# Side-chain swaps in a nanobody against a Streptomyces nucleic acid-binding protein

The target was a nucleic acid-binding protein from Streptomyces, possibly a single domain of it.

Target sequence: MATTYEFPSDLLAGQEELHQVRAELSALLKRLPWSVEPMDGFSDDNGWRKAERPASPGWTADEQAEVEKLRQREHELAVFVSGHRFWAEVAAAERVEARMKLKHAHEETAEEQE

Starting nanobody, numbered sequentially along the chain: EVQLVESGGGLVKPGGSLRLSCAASGFTISDYIMAWFRQAPGKEREFVSKIVFFGDTDYADSVKGRFTISRDNAKNSLYLQMNSLRAEDTAVYYCARNGLGGPGSGTIWGQGTLVTVSS

The predicted pose of the binder on its target:
């Protein structure tokens, strides 16, 4: 059941910003150490030849604040997109397809700009 | 009472497949960043894959295209599907939770499950 959906402009803009915020957050998390907390390294001989975990510096206060800002914005946008009144206008059987088309709308727009 | 328990490790031939499972208790995995790490003898523990709370995934270059991380929120479980296994994949595999769940949340590690790829 393939359908072309007319998404409201605020929903499209919200989804685009959500995509951008998620990309920025994912990139930031990739650069940061795994653990938020500083962690001492350890070395332990535990039935394998040894077990190791290198020390981690954790995150600085500025890094924590930047992540928190992006998480707050991501949450706001995710709630806005998922709770938009448009979804009440879409038949229940079509909502999965419609949400997928919204998620990929930036890809279709980019292709059409030629 | 927060706990991660890995299972599914074993001996497998090169080119083979295994699926690792990690059962989480004491917290909801969809609220956190969950990851797989691995450690071969005499080496540092290395990142394998992660899944963030909004579902995006990331992989170490050495496993891209061969390994797939997933989760089942109803079972509160994390998975790692490992295909096209190589001798270099031999390691103890650890399930991990990042402490992004708020104040007082620490990084949690499981005890590990051994994967041996026989050459």
């Amino acid at each position: 059941m393939a359908t072309t959906y007319e998404f409201p402009s605020d929903l499209l803009a919200g989804q685009e910003e959500l995509h951008q915020v998620r990309a920025e957050l994912s990139a930031l998390l990739k650069r940061l150490p795994w653990s938020v907390e500083p962690m001492d390294g350890f070395s332990d001989d535990n039935g394998w030849r040894k077990a190791e975990r290198p020390a981690s510096p954790g995150w600085t206060a500025d890094e924590q604040a930047e992540v928190e800002k992006l998480r707050q914005r991501e949450h706001e946008l995710a709630v806005f997109v998922s709770g938009h009144r448009f979804w009440a206008e879409v038949a229940a059987a079509e909502r999965v397809e419609a949400r997928m088309k919204l998620k990929h709308a930036h890809e279709e727009t980019a292709e059409e700009q030629e | 009472e927060v706990q991660l328990v890995e299972s599914g490790g074993g001996l497998v031939k090169p080119g083979g497949s295994l699926r690792l499972s990690c059962a989480a208790s004491g917290f909801t995995i969809s609220d956190y960043i969950m990851a797989w790490f691995r450690q071969a003898p005499g080496k540092e523990r290395e990142f394998v894959s992660k899944i963030v709370f909004f579902g995006d995934t990331d992989y170490a270059d050495s496993v891209k295209g061969r390994f797939t991380i997933s989760r089942d929120n109803a079972k509160n479980s994390l998975y790692l599907q490992m295909n096209s296994l190589r001798a270099e994949d031999t390691a103890v595999y650890y399930c991990a939770r990042n402490g992004l769940g708020g104040p007082g949340s620490g990084t949690i590690w499981g005890q590990g499950t051994l994967v041996t790829v026989s050459s």

Every structure here, and every gain, loss or lack of change in binding, was estimated by computation rather than measured.

## Variant 1: p.Lys50Ile, p.Asp58His, p.Arg97Tyr

With p.Lys50Ile and p.Asp58His in CDR2 and p.Arg97Tyr in CDR3, predicted binding was far weaker than for the starting baseline. No reliable complex emerged. Binder Lys50 and Arg97 had only grazed the target, whereas Asp58 had formed a salt bridge with target Lys30. Losing that negative charge may have contributed.

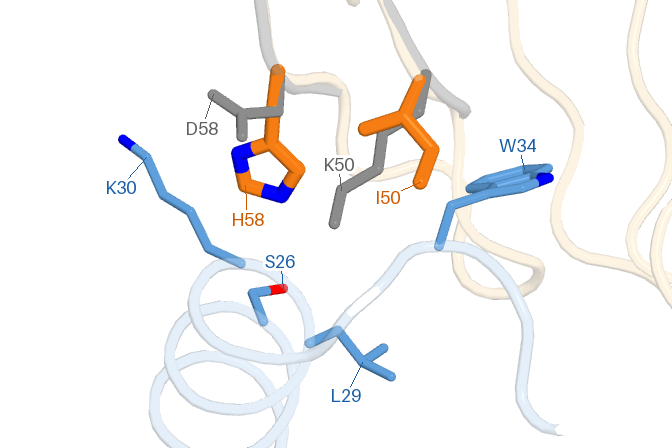
The swaps p.Asp58His and p.Lys50Ile are overlaid on the baseline pose, with old side chains gray, new ones orange and target residues, including Leu29 and Lys30, blue. These views use one predicted model apiece and draw its polar contacts as dashes; the description keeps to bonds found in a majority of the models.

## Variant 2: p.Phe53Tyr, p.Phe54Asn

The CDR2 swaps p.Phe53Tyr and p.Phe54Asn were predicted to be very harmful. Binder Phe53 had rested against target Leu25 and Arg71, and Phe54 against target Arg22, Leu25 and Glu74. Although several of these helical residues are charged, their hydrocarbon stems can support a ring. More polar replacements probably suited that surface poorly, and the pose became uncertain.

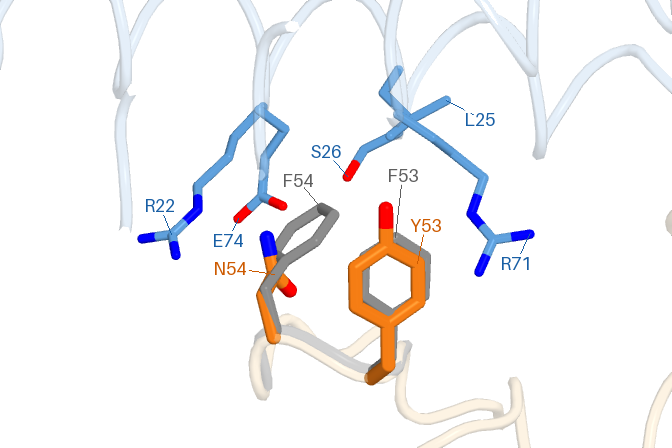
The baseline pose carries p.Phe53Tyr and p.Phe54Asn beside target Arg22, Leu25 and Arg71.

## Variant 3: p.Ala35Phe, p.Phe54Tyr, p.Asp58Glu

Combining p.Ala35Phe, p.Phe54Tyr and p.Asp58Glu gave a design that greatly underperformed in silico. Binder Ala35, in CDR1, had touched target Trp34, where a ring might not fit. The other swaps kept their aromatic or acidic character, but without a dependable model neither could be excluded as a cause.

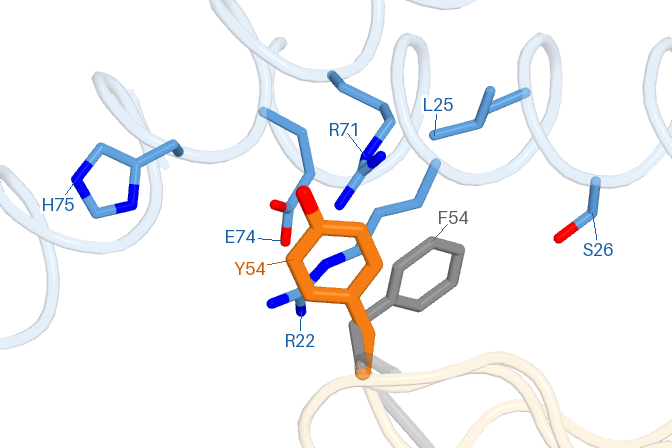
An overlay on the baseline shows p.Phe54Tyr near target Arg22, Leu25 and Glu74.

## Variant 4: p.Lys50Trp, p.Phe54Asp, p.Asp58Glu

Predicted binding was much weaker after p.Lys50Trp, p.Phe54Asp and p.Asp58Glu, all in CDR2. The nanobody could not be placed reliably. Aspartate at binder position 54 removed a ring from target Leu25 and may have repelled target Glu74, while tryptophan added bulk at a marginal contact.

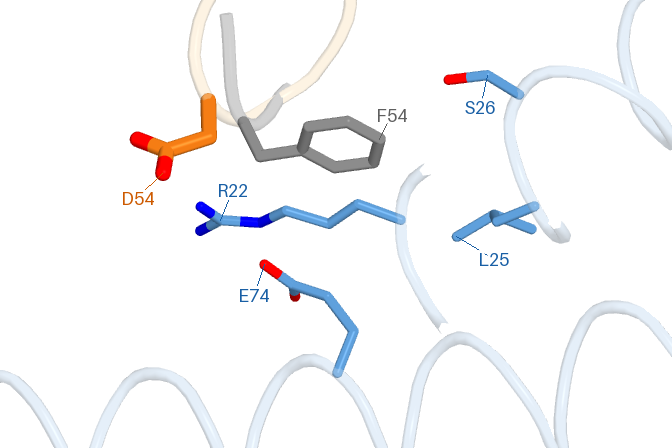
Target Arg22, Leu25 and Glu74 surround p.Phe54Asp in the baseline pose.

## Variant 5: p.Phe53Met, p.Phe54Glu, p.Asn98Phe

Together, p.Phe53Met, p.Phe54Glu and p.Asn98Phe were predicted to be strongly deleterious. Both CDR2 rings were gone, as was CDR3 Asn98, which had lain against target Trp34 and hydrogen-bonded to its backbone. A phenylalanine side chain cannot make that bond. Any of these losses might explain the unresolved binding mode.

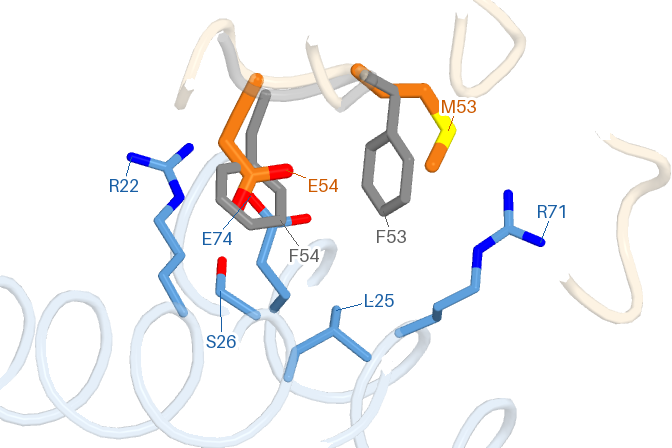
Superimposed on the baseline, p.Phe54Glu and p.Phe53Met appear with target Leu25, Arg71 and Glu74.

## Variant 6: p.Phe53Gly, p.Asp58Asn, p.Ser105Tyr

The variant bearing p.Phe53Gly, p.Asp58Asn and p.Ser105Tyr underperformed badly in silico. Glycine left no side chain to cover target Leu25, asparagine offered no charge to target Lys30, and tyrosine enlarged a CDR3 residue that had only brushed target Glu37. No convincing arrangement was found.

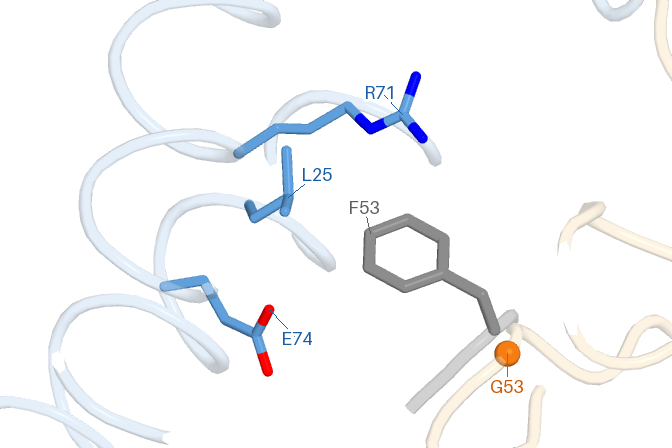
The swap p.Phe53Gly is mapped onto the baseline pose by target Leu25, Arg71 and Glu74.

## Variant 7: p.Leu100Tyr

The CDR3 swap p.Leu100Tyr was predicted to be beneficial, and this variant became the baseline. Leucine had contacted target Trp59, with a hydrogen bond from its backbone to target Arg71. Tyrosine lost that bond but lay against target Trp59, Val67 and Arg71 and hydrogen-bonded to Glu68. The larger ring probably filled the space between the target's loop and helix better. Elsewhere, binder Glu44 and Val52 gained contacts with target Arg53 and Leu29, respectively.

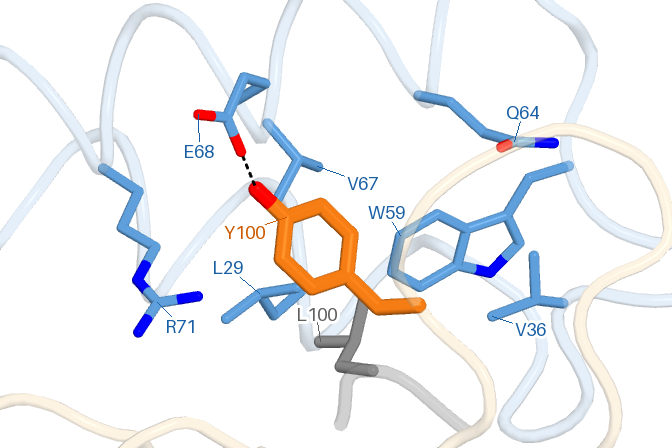
The swap p.Leu100Tyr is shown among target Trp59, Val67, Glu68 and Arg71.

## Variant 8: p.Ala35Tyr

On its own, p.Ala35Tyr made predicted binding far weaker than for the new baseline. The alanine methyl group had sat against target Trp34, which binder Ile33, Phe37, Ala96 and Trp109 also surrounded. Tyrosine probably took up room the tryptophan needed, although there was no trustworthy pose to confirm a clash.

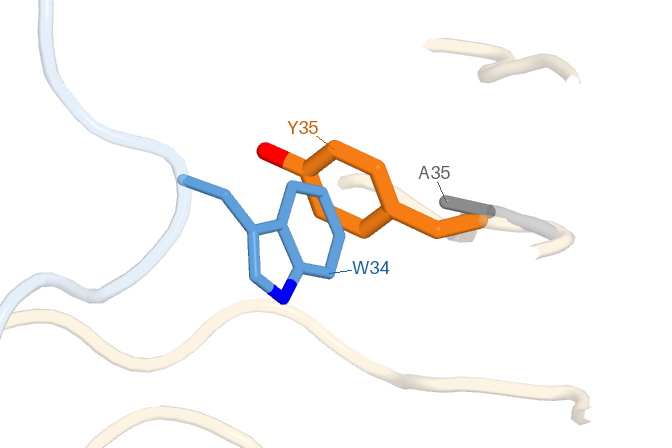
Target Trp34 is drawn with p.Ala35Tyr in the baseline pose.

## Variant 9: p.Phe53Trp, p.Phe54Trp, p.Tyr100Phe

A design with p.Phe53Trp, p.Phe54Trp and p.Tyr100Phe outperformed the baseline in silico and replaced it. Binder Trp53 kept target Leu25 and Arg71 and also reached Leu29. Binder Trp54 held its predecessor's partners except target Ser26. Binder Phe100 stayed against target Trp59 and Val67, left Arg71, and touched Glu68 without a hydrogen bond.

Hydrogen bonds from binder Asp31 and Lys50 also disappeared. Better nonpolar packing may have outweighed these losses, but no single swap could be credited.

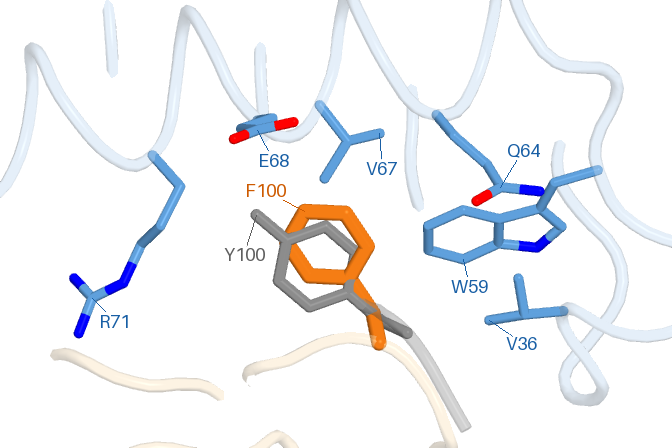
Target Trp59, Val67 and Glu68 frame p.Tyr100Phe.

## Variant 10: p.Trp54Val, p.Phe100Lys

The pair p.Trp54Val and p.Phe100Lys was predicted to be severely deleterious. Valine was probably too short to span target Arg22, Leu25 and Glu74, and lysine put a charge where a ring had met target Trp59 and Val67. The new contacts could not be established.

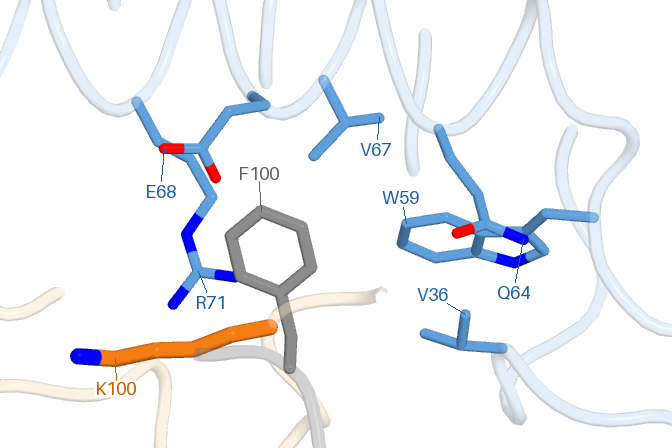
The swap p.Phe100Lys appears beside target Trp59, Val67 and Glu68.

## Variant 11: p.Trp53Phe, p.Asn98Asp

Introducing p.Trp53Phe and p.Asn98Asp left predicted binding much weaker and the pose undefined. Phenylalanine at binder position 53 had supported earlier complexes, so suspicion fell on Asp98, whose side chain cannot donate a hydrogen bond to the backbone of target Trp34. That swap was not tested alone, however.

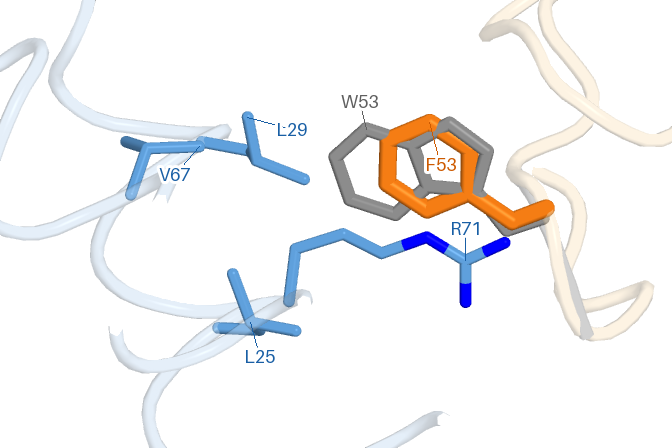
Laid over the baseline, p.Trp53Phe is shown with target Leu25, Leu29 and Arg71.

## Variant 12: p.Trp54Phe, p.Thr107Ser

With p.Trp54Phe and p.Thr107Ser, predicted binding was stronger, and both entered the baseline. The restored binder Phe54 covered target Arg22, Leu25 and Glu74, as tryptophan had. In CDR3, Thr107 had hydrogen-bonded to target Glu37, whereas Ser107 bonded to target Trp34, perhaps fitting that loop better without the methyl group.

Binder Lys50 regained its bond to the backbone of target Leu29, though binder Trp53 lost touch with that leucine. Framework Glu44 met target Pro54 but approached the like-charged Glu52. These mixed changes did not single out either swap.

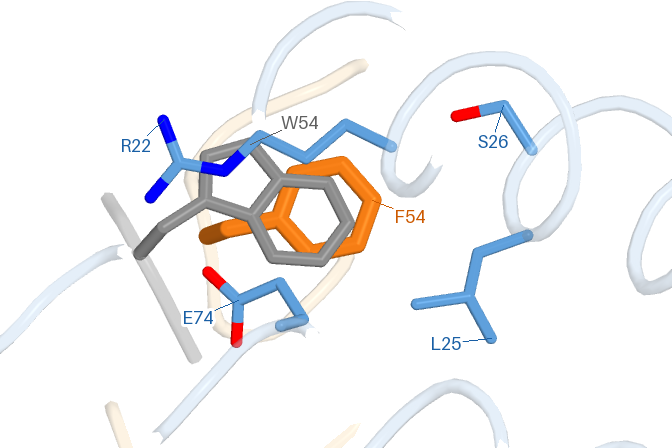
The swap p.Trp54Phe is drawn with target Arg22, Leu25, Ser26 and Glu74.

## Variant 13: p.Asn98Val

The single swap p.Asn98Val was predicted to be highly harmful. Valine is close to asparagine in size, but it branches near the main chain and lacks the amide. The absence of a credible complex suggested that the hydrogen bond to the backbone of target Trp34, or the shape allowing it, was important.

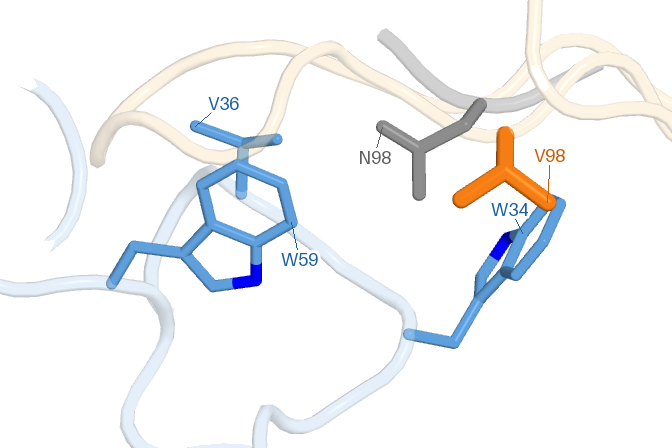
The baseline pose displays p.Asn98Val near target Trp34, Val36 and Trp59.

## Variant 14: p.Phe54Tyr, p.Asp56Asn, p.Phe100Arg

In silico, the combination of p.Phe54Tyr, p.Asp56Asn and p.Phe100Arg underperformed by a wide margin. Arginine might have paired with target Glu68, yet no secure pose emerged, possibly because aromatic packing against target Trp59 and Val67 mattered more. The CDR2 swaps also added a hydroxyl at position 54 and neutralized Asp56, a hydrogen-bond partner of target Ser26.

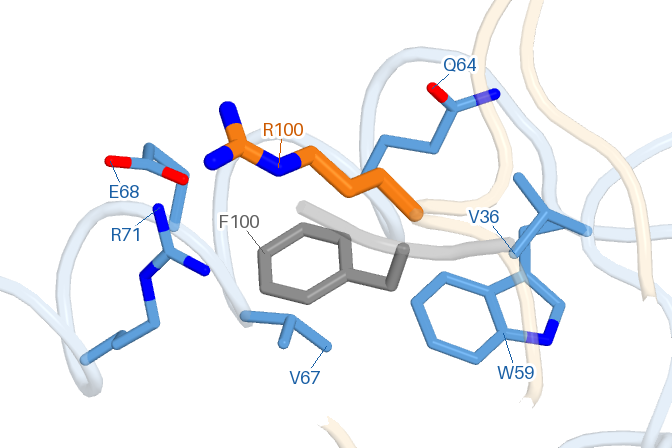
Target Trp59, Val67 and Glu68 flank p.Phe100Arg, overlaid on the baseline.

## Variant 15: p.Trp53Phe, p.Ser107Val

Predicted binding became far weaker with p.Trp53Phe and p.Ser107Val, although the complex could still be modelled. Binder Phe53 retained target Leu25 and Arg71 but, lacking tryptophan's ring NH, lost the baseline's hydrogen bond to target Glu74. Binder Val107 touched target Trp34 and Ser35 without serine's hydrogen bond. Nonpolar contact apparently could not replace these bonds, though each swap's share remained unknown.

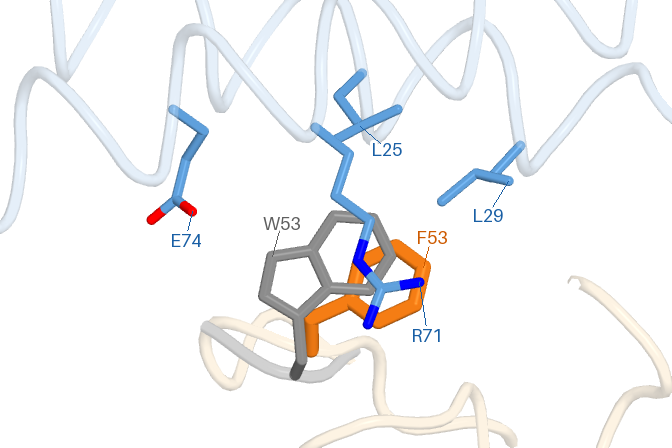
The swap p.Trp53Phe lies beside target Leu25, Leu29, Arg71 and Glu74.

## Variant 16: p.Trp53Arg, p.Ser107Trp

The swaps p.Trp53Arg and p.Ser107Trp were predicted to be very deleterious. Arginine brought a positive charge near target Arg71, and tryptophan replaced a small residue beside target Trp34. Repulsion and crowding were both plausible, but the placement was too uncertain to tell.

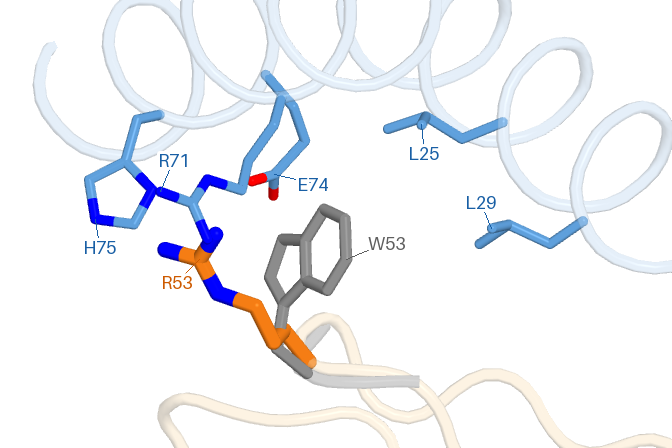
An overlay on the baseline places p.Trp53Arg among target Leu25, Arg71 and Glu74.

## Variant 17: p.Arg97Leu, p.Asn98Met, p.Ser105Lys

Changing CDR3 through p.Arg97Leu, p.Asn98Met and p.Ser105Lys gave much weaker predicted binding and no well-defined complex. Binder Arg97 had scarcely met the target. Methionine removed the amide beside target Trp34, and lysine may have been too large where serine had nestled against target Val36 and Glu37.

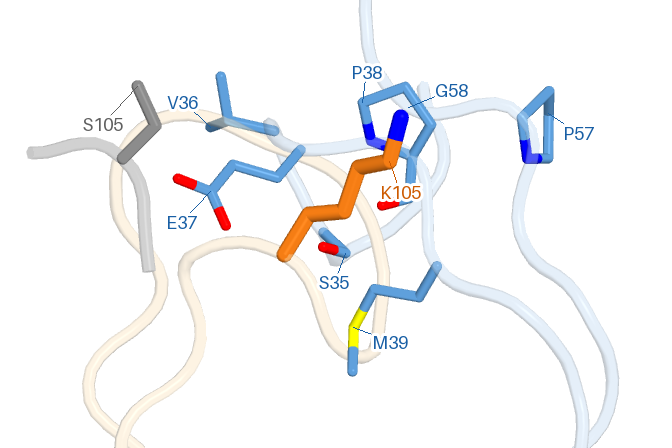
The swap p.Ser105Lys is set in the baseline pose near target Val36 and Glu37.

## The resulting design

Variant 12 was the best overall and far outperformed the starting nanobody in silico. Its net changes were p.Phe53Trp, p.Leu100Phe and p.Thr107Ser.

Final sequence: EVQLVESGGGLVKPGGSLRLSCAASGFTISDYIMAWFRQAPGKEREFVSKIVWFGDTDYADSVKGRFTISRDNAKNSLYLQMNSLRAEDTAVYYCARNGFGGPGSGSIWGQGTLVTVSS

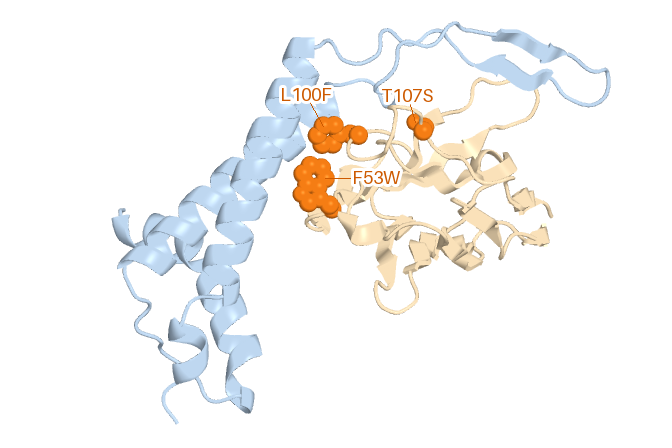
The whole final complex shows the target in pale blue, the binder in pale orange and the side chains that differ from the start as orange spheres.

## What the target wants from a binder

The predictions favored aromatic side chains against the target's helices: binder Trp53 and Phe54 around target Leu25, and Phe or Tyr at binder position 100 between target Trp59 and Val67. Around target Trp34, they favored a pocket lined by binder Ile33, Phe37, Ala96 and Trp109, with a small Ala35 and hydrogen bonds from Asn98 and Ser107. Every improved design also kept binder Asp58, the salt-bridge partner of target Lys30.

Single swaps gave the clearest guidance, favoring a ring at binder position 100 and disfavoring bulk at 35 or loss of the amide at 98. Less directly, combined swaps argued against small or charged residues at 53 and 54, positive charge at 100, and nonpolar or bulky residues at 107.